# Fitting a nanobody to a helix and strand on a DUF356 protein

This site on an archaeal DUF356 domain-containing protein poses two chemical problems at once. A helix studded with glutamates and lysines lies beside a strand bearing valine and phenylalanines, so a binder has to cover greasy surface while leaving the nearby charges either paired or in water. All the structures and binding outcomes here come from computation, and none has been measured.

Target sequence: MFLTSIMKKIKGDEEGVIIAFRNKPKTESKDMKRFCNRLYGYRDHSQKGKYIYERKGLLDEIPNILINPIRSIIIVKKNDAEKILEFLKEFDAEVFFKEIKLQKEDLEKLENHKP

Starting nanobody: QVQLVETGGGLVQPGGSLRLSCTASGFTLGKASLRWVRQAPGKGLEWLSGISESDDPTTYADSVKGRFTISRDNAKNTLYLQMNSLQPDDTAVYFCAAVTLDYDRESGWYRFKMYWGQGTQVTVSS

The two are predicted to dock like this:
């Protein structure tokens, strides 16, 4: 069956990682801002908001599912997890993660993610 | 038993230099993500710099960029912080910290596990 062969190939790509994190309770507000800016991106205002620049964060460049409204739970393909985990190690956050099997809906969201 | 011990703090005049050391026992520093953090009197913790076990570039807080240099000697299981051009607002207790990976077989989750030294006092005063 031709579809069964394709489904087996897609199953090989069905491995993901779920990552949960939070900053330590005593994180200073400027460190939190730097963290959020580098992870989520931000809008940069110049000349008192006359010019607005969109600055990309790490999650703009890596296909991901960000769990709303918490925004501190992220699902990615297994091969993409290391970049996010290395970022989180640099920001003194409490970090937990687990390998998971991606469901069809998760794969569709990850494959359709636009930078 | 995991321990991190900082040494090299002391009293120094403005513009002076100090080199802090952090020696690990009970684990291998070369397999950990390492950092320096300080706490000034009456202030919260300030992250200064970090170095990973990979080739990822080190980063520095803006307040110390260009003046401080983090380095590691894996043979001596020791992390260093070279501090130049010290000013009075660099007065703080300086901590080293290590992040390792811990696995919980019961739940199947990994977590980052943090170890801290006791800190060493640096005082910059004329």

Numbering is sequential along each chain, with no antibody scheme. Target residues are always labelled as such, and all others are the binder's. Each trial builds on the current lead, initially the starting nanobody.

## CDR3 along the target strand

Trial 1 changes Asp56 to Lys, Trp109 to Phe, Arg111 to Ala and Phe112 to Gln. Asp56, in CDR2, has no stable contact. In CDR3, Trp109 lies against target Ile18, Phe96, Phe97 and Lys98, and Arg111 against target Phe96. Phe112 touches target Leu85, Leu88, Lys89, Val95 and Phe97, and pairs its backbone with that valine's.

Judged against the current lead, the set confers greatly diminished predicted binding. No reliable pose emerges. Lost nonpolar packing is a plausible cause, though no single edit can be blamed.

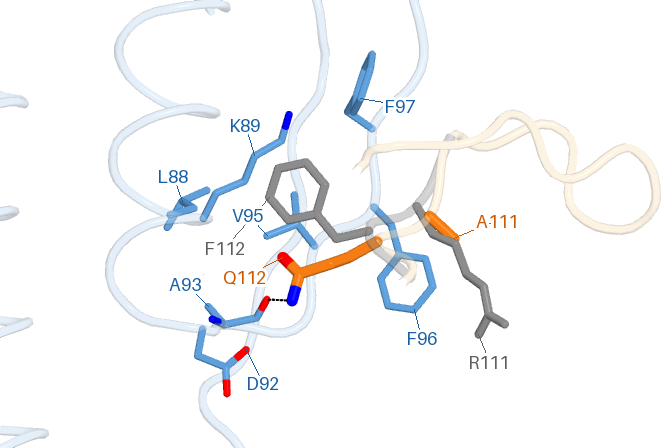
Phe112 to Gln and Arg111 to Ala near target Lys89, Val95 and Phe96, with old side chains gray, new ones orange and target residues blue. Dashes in these pictures mark polar contacts in a single prediction; the text follows the consensus of the predictions, so the two can differ.

Trial 2 changes Ser33 to Arg, Ser52 to Thr, Leu101 to Glu and Arg111 to His. Ser33, in CDR1, rests on target Lys89, Ser52 grazes target Glu86, and Leu101 and Arg111 cover target Phe97 and Phe96, respectively. What these edits do to modelled binding is weaken it. The pose is uncertain, but arginine beside a lysine and a carboxylate against a phenyl ring both look like poor matches.

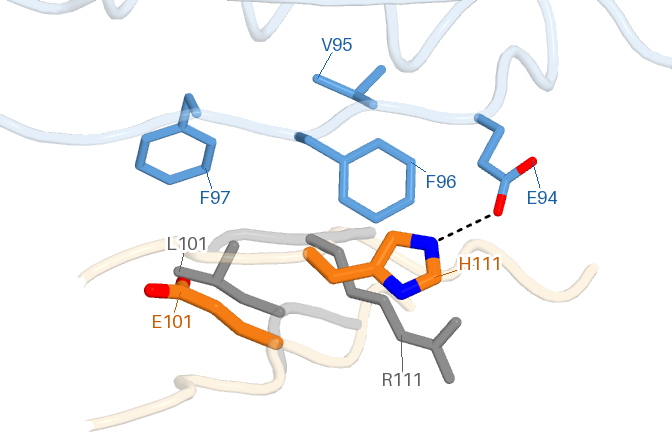
Arg111 to His and Leu101 to Glu beside target Phe96 and Phe97.

Trial 3 combines Val99 to Ile, Asp102 to Tyr, Trp109 to Phe and Phe112 to Gln. Val99 touches target Lys89, Asp102 has no steady partner, and both aromatics lie on the strand. With these edits in place, the target is predicted to be engaged worse than by the current lead. The binder cannot be placed confidently, and the added bulk apparently fails to make up for the trimmed aromatics.

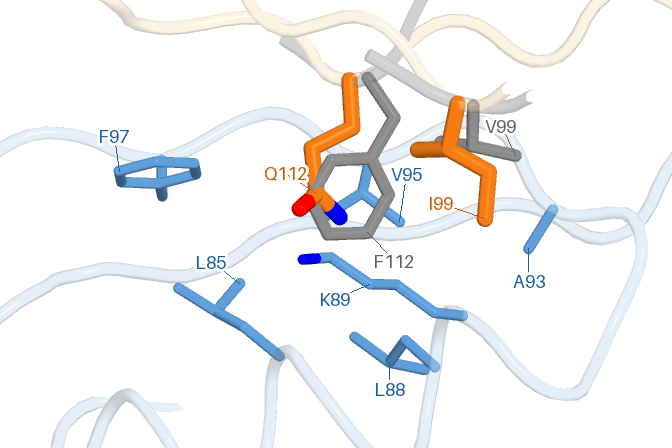
Phe112 to Gln and Val99 to Ile near target Leu85, Lys89 and Val95.

Trial 4 changes only Trp109 to Phe, at the contact with target Ile18 and Phe96 through Lys98. There is reason to expect that this makes binding weaker. No dependable pose results, but the isolated edit suggests that a smaller ring cannot replace tryptophan's broad face.

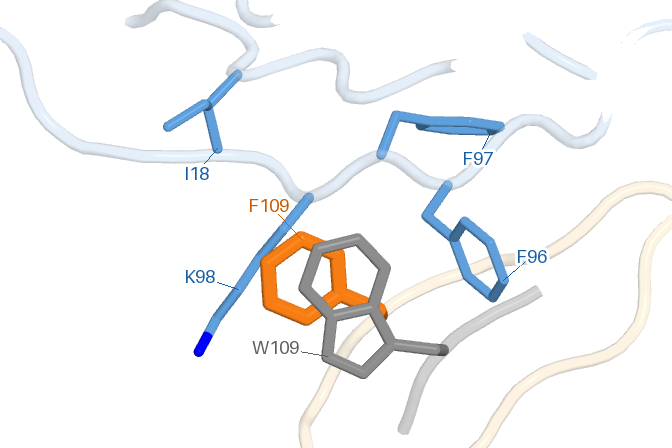
Trp109 to Phe beside target Ile18, Phe96, Phe97 and Lys98.

## The target helix and the loop after it

Trial 5 changes Ser52 to Tyr, Glu53 to Arg, Pro57 to Leu and Gly108 to Ala. Glu53 forms a salt bridge with target Lys89 while sitting near target Glu86, which Ser52 brushes. Gly108 just reaches target Lys98, and Pro57 has no lasting contact. The set renders the binder far less potent in the prediction, with no clear pose. Reversing a salt-bridging charge may contribute, as may crowding by tyrosine.

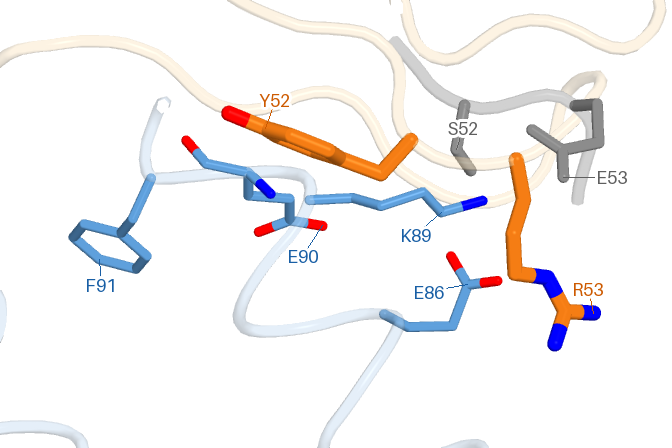
Glu53 to Arg and Ser52 to Tyr, overlaid on the earlier design's pose, near target Glu86, Lys89 and Glu90.

Trial 6 changes Met114 to Tyr, late in CDR3, where methionine only skims target Asp92. Judged against the current lead, this confers improved predicted binding, and it is carried forward.

Tyr114 lies against target Asp92 and Ala93 and hydrogen-bonds to the latter's backbone. Ser33 also gains a hydrogen bond to target Lys89, and Arg35 a salt bridge to target Asp92. A rigid ring with a polar tip probably suits a loop offering both packing surface and exposed backbone.

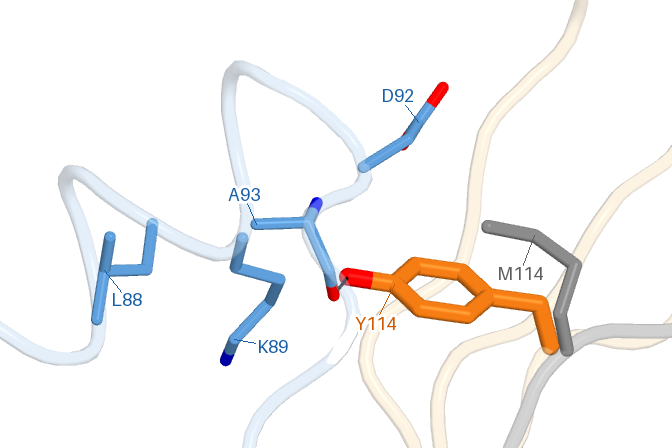
Met114 to Tyr beside target Lys89, Asp92 and Ala93.

## Around the strand's phenylalanines

Trial 7 changes Ser33 to Tyr, Leu101 to Trp, Trp109 to Phe and Tyr110 to Met. Ser33 bonds to target Lys89, and the other three touch target Phe97, with Tyr110 also pairing backbone to backbone. The computed effect is to weaken binding sharply. Without a credible pose, I can only suggest that large rings at 33 and 101 add crowding to the cost of losing Trp109.

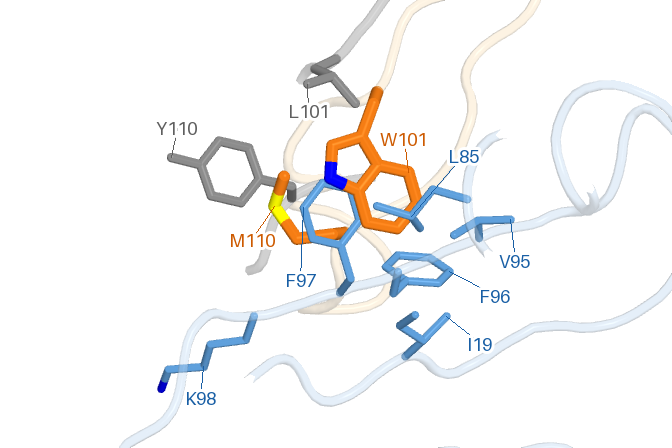
Leu101 to Trp and Tyr110 to Met, overlaid on the earlier design's pose, near target Phe96, Phe97 and Lys98.

Trial 8 pairs Trp109 to Phe with Phe112 to Gln, altering rings that both touch target Phe97. With these in place, the target is modelled as engaged far worse, and the pose is unresolved. The drop exceeds that in trial 4, hinting that polar glutamine suits the hydrophobic patch poorly, although the lead has changed in between.

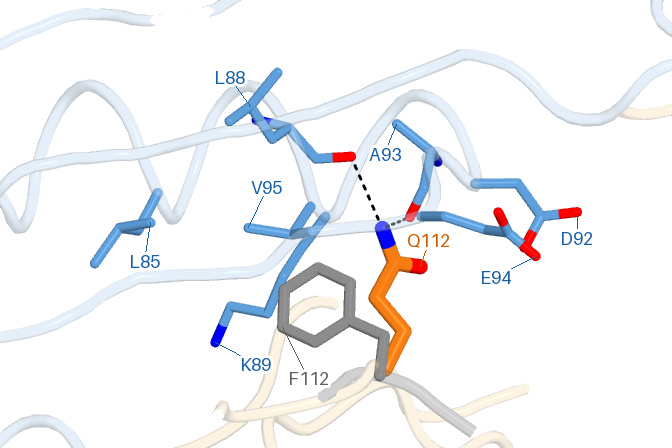
Phe112 to Gln among target Leu85, Leu88, Lys89 and Val95.

## CDR2 and the seam between helix and strand

Trial 9 changes Asp55 to Gly and Pro57 to Ile, neither of which touches the target consistently beforehand. There is reason to expect stronger binding, and both edits join the lead.

Ile57 now rests on target Glu82, Lys83 and Glu86, presumably using the carbon stems of those charged side chains. Ser52 bonds to target Glu82 and packs against target Glu86, while Ser33 switches its hydrogen bond from target Lys89 to target Glu86. Gly55 has no steady contact but may relax the loop or ease charge repulsion, so credit stays with the pair.

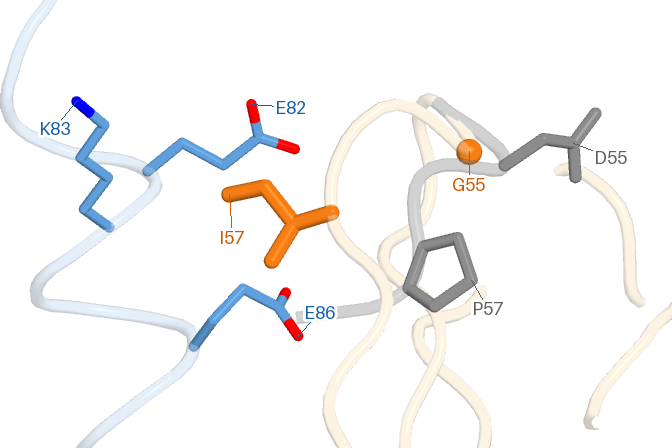
Pro57 to Ile and Asp55 to Gly near target Glu82, Lys83 and Glu86, with the old binder overlaid on the new pose.

Trial 10 changes Ser54 to Asn and Phe112 to Met. Ser54 hydrogen-bonds to target Glu82, and Phe112 spans helix and strand. The pair is predicted to render the binder much less potent.

The pose shifts, Asn54 has no stable partner, and Met112 keeps the backbone bond but misses target Phe97. Arg35 and Tyr114 gain contacts with target Lys89, but the Arg35 salt bridge and the hydrogen bonds from Ser33 and Ser52 disappear. Either edit could start this rearrangement.

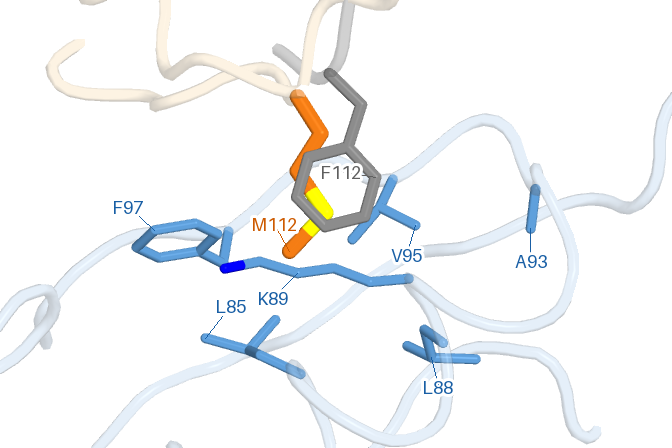
Phe112 to Met among target Leu85, Lys89, Val95 and Phe97.

Trial 11 changes Glu53 to Asp and Trp109 to Phe. Glu53 pairs with target Lys89, and Trp109 covers target Ile18 and the strand. Judged against the current lead, these confer diminished predicted binding. The shorter Asp53 loses the salt bridge yet remains near target Glu82 and Glu86, probably keeping the repulsion without the reward. Phe109 retains tryptophan's partners, though trial 4 suggests it also carries a cost.

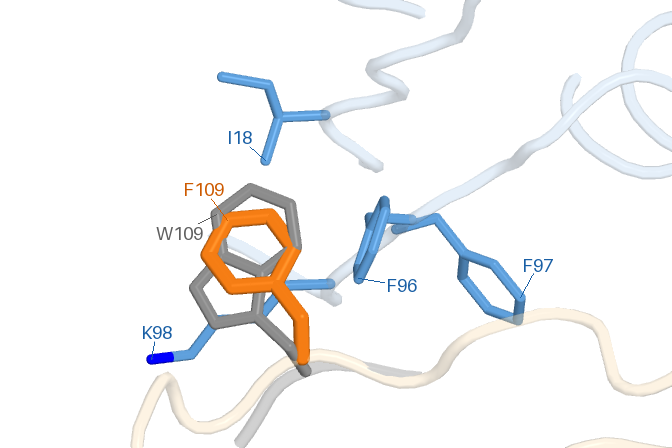
Trp109 to Phe against target Ile18, Phe96, Phe97 and Lys98.

## The CDR3 packing surface and its surroundings

Trial 12 changes Val99 to Tyr, Leu101 to Val, Ser107 to Tyr and Trp109 to Tyr. Val99 touches target Lys89, Leu101 and Trp109 share target Phe97, and Ser107 has a backbone hydrogen bond to target Lys98. What the set does to computed binding is weaken it greatly. No trustworthy pose remains, and crowding at 99 or reduced coverage at 101 and 109 could be responsible.

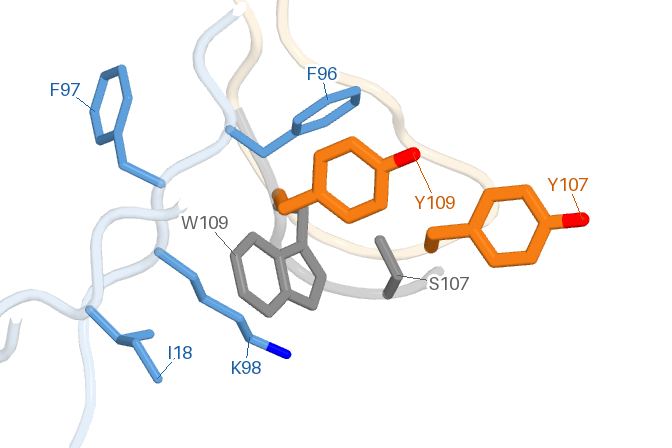
Trp109 to Tyr and Ser107 to Tyr near target Ile18, Phe96 and Lys98.

Trial 13 changes just Leu101 to Ile, against target Phe97. With it in place, the target is predicted to be engaged about as well as by the current lead, which stays unchanged. Ile101 keeps the contact, as befits a similar hydrophobe. Asp104 reaches target Phe96 and Ser33 regains its bond to target Lys89, perhaps offsetting the loss of Ser107's backbone bond.

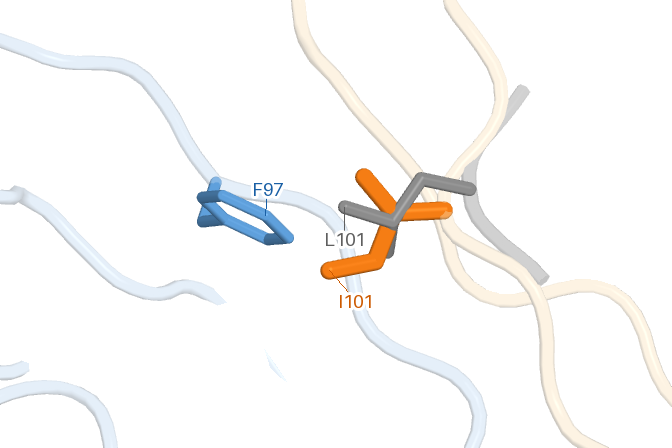
Leu101 to Ile beside target Phe97.

Trial 14 changes Trp109 to Phe and Phe112 to Leu, whose original rings reach from the strand to target Ile18 and Leu85, respectively. There is reason to expect much weaker binding. Phe109 loses target Ile18, and Leu112 loses target Leu85 and Phe97 despite keeping its backbone bond. Hydrophobicity without reach seems insufficient.

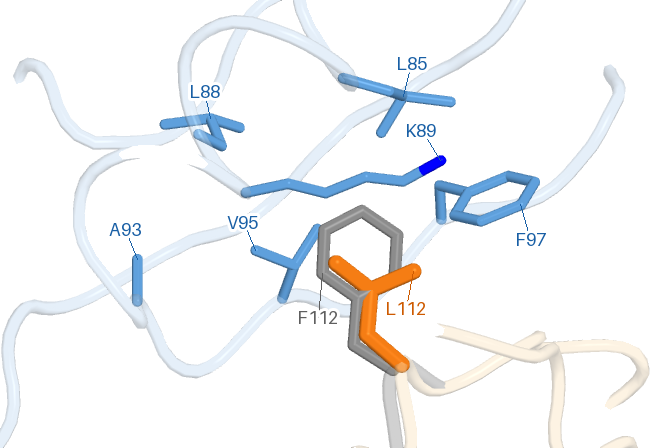
Phe112 to Leu among target Leu85, Lys89, Val95 and Phe97.

Trial 15 changes Leu29 to Ile, Thr58 to Ile, Leu101 to Ile and Asp102 to Glu. Only Leu101 has a steady partner, target Phe97. The set renders the binder more potent in the prediction, and all four edits are kept. Ile101 still touches that ring, and the other three make no lasting contact. The changes elsewhere match those in trial 13, so the contacts do not explain the gain.

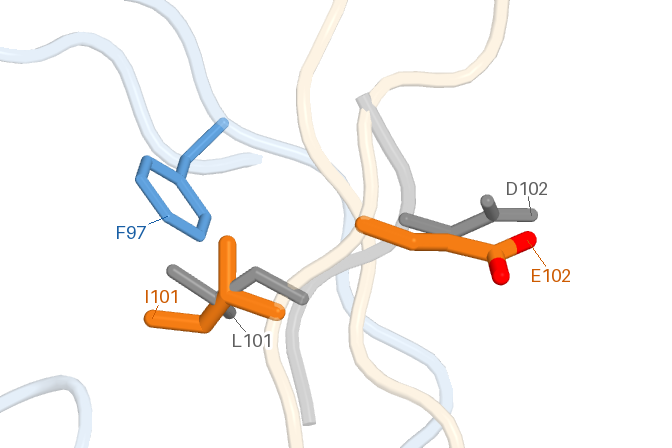
Leu101 to Ile and Asp102 to Glu near target Phe97.

Trial 16 changes Glu53 to Asn and Phe112 to Leu. Glu53 now only grazes target Glu86, while Phe112 touches target Leu85, Leu88, Lys89, Val95 and Phe97. Judged against the current lead, the pair confers diminished modelled binding. Asn53 brushes target Glu82, and Leu112 retains only target Lys89 and Val95. Lost ring packing is the likelier cause, though it is not isolated.

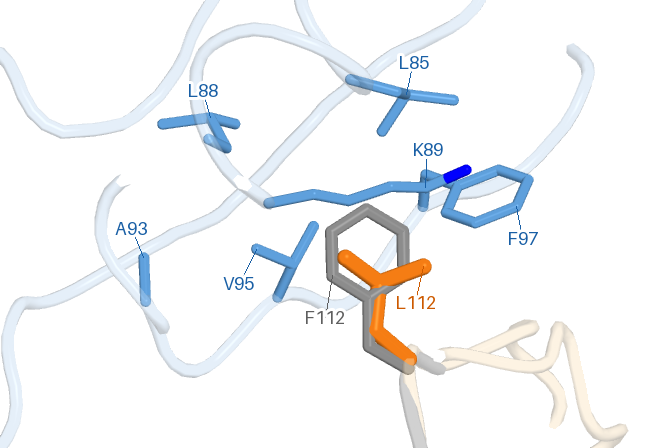
Phe112 to Leu near target Leu85, Leu88, Val95 and Phe97.

## The interface as a whole

The best design comes from trial 15 and carries Leu29 to Ile, Asp55 to Gly, Pro57 to Ile, Thr58 to Ile, Leu101 to Ile, Asp102 to Glu and Met114 to Tyr. It is predicted to bind far better than the start, with moderate confidence in its interface.

Final sequence: QVQLVETGGGLVQPGGSLRLSCTASGFTIGKASLRWVRQAPGKGLEWLSGISESGDIITYADSVKGRFTISRDNAKNTLYLQMNSLQPDDTAVYFCAAVTIEYDRESGWYRFKYYWGQGTQVTVSS

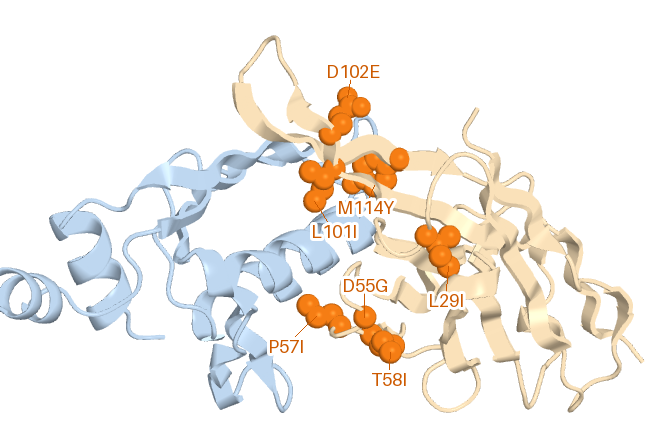
The whole final complex, with the target pale blue, the binder pale orange and side chains that differ from the start as orange spheres.

The predictions favor large aromatics in CDR3: Trp109 over target Ile18 and the strand, Phe112 between helix and strand, and Tyr114 at the target loop. Positions 110 and 112 pair with the strand's backbone, and either leucine or isoleucine serves at 101. Along the helix, the favored design has small hydrogen-bonding serines at 33 and 54 and nonpolar packing from Ile57, introduced together with Gly55, while Arg35 pairs with target Asp92.

The predictions argue most directly against shrinking Trp109. Every variant replacing Phe112 also fares worse, though always alongside other edits. On similarly mixed evidence, they disfavor bulky residues at 33, a charge at 101, and replacing Glu53 or Ser54.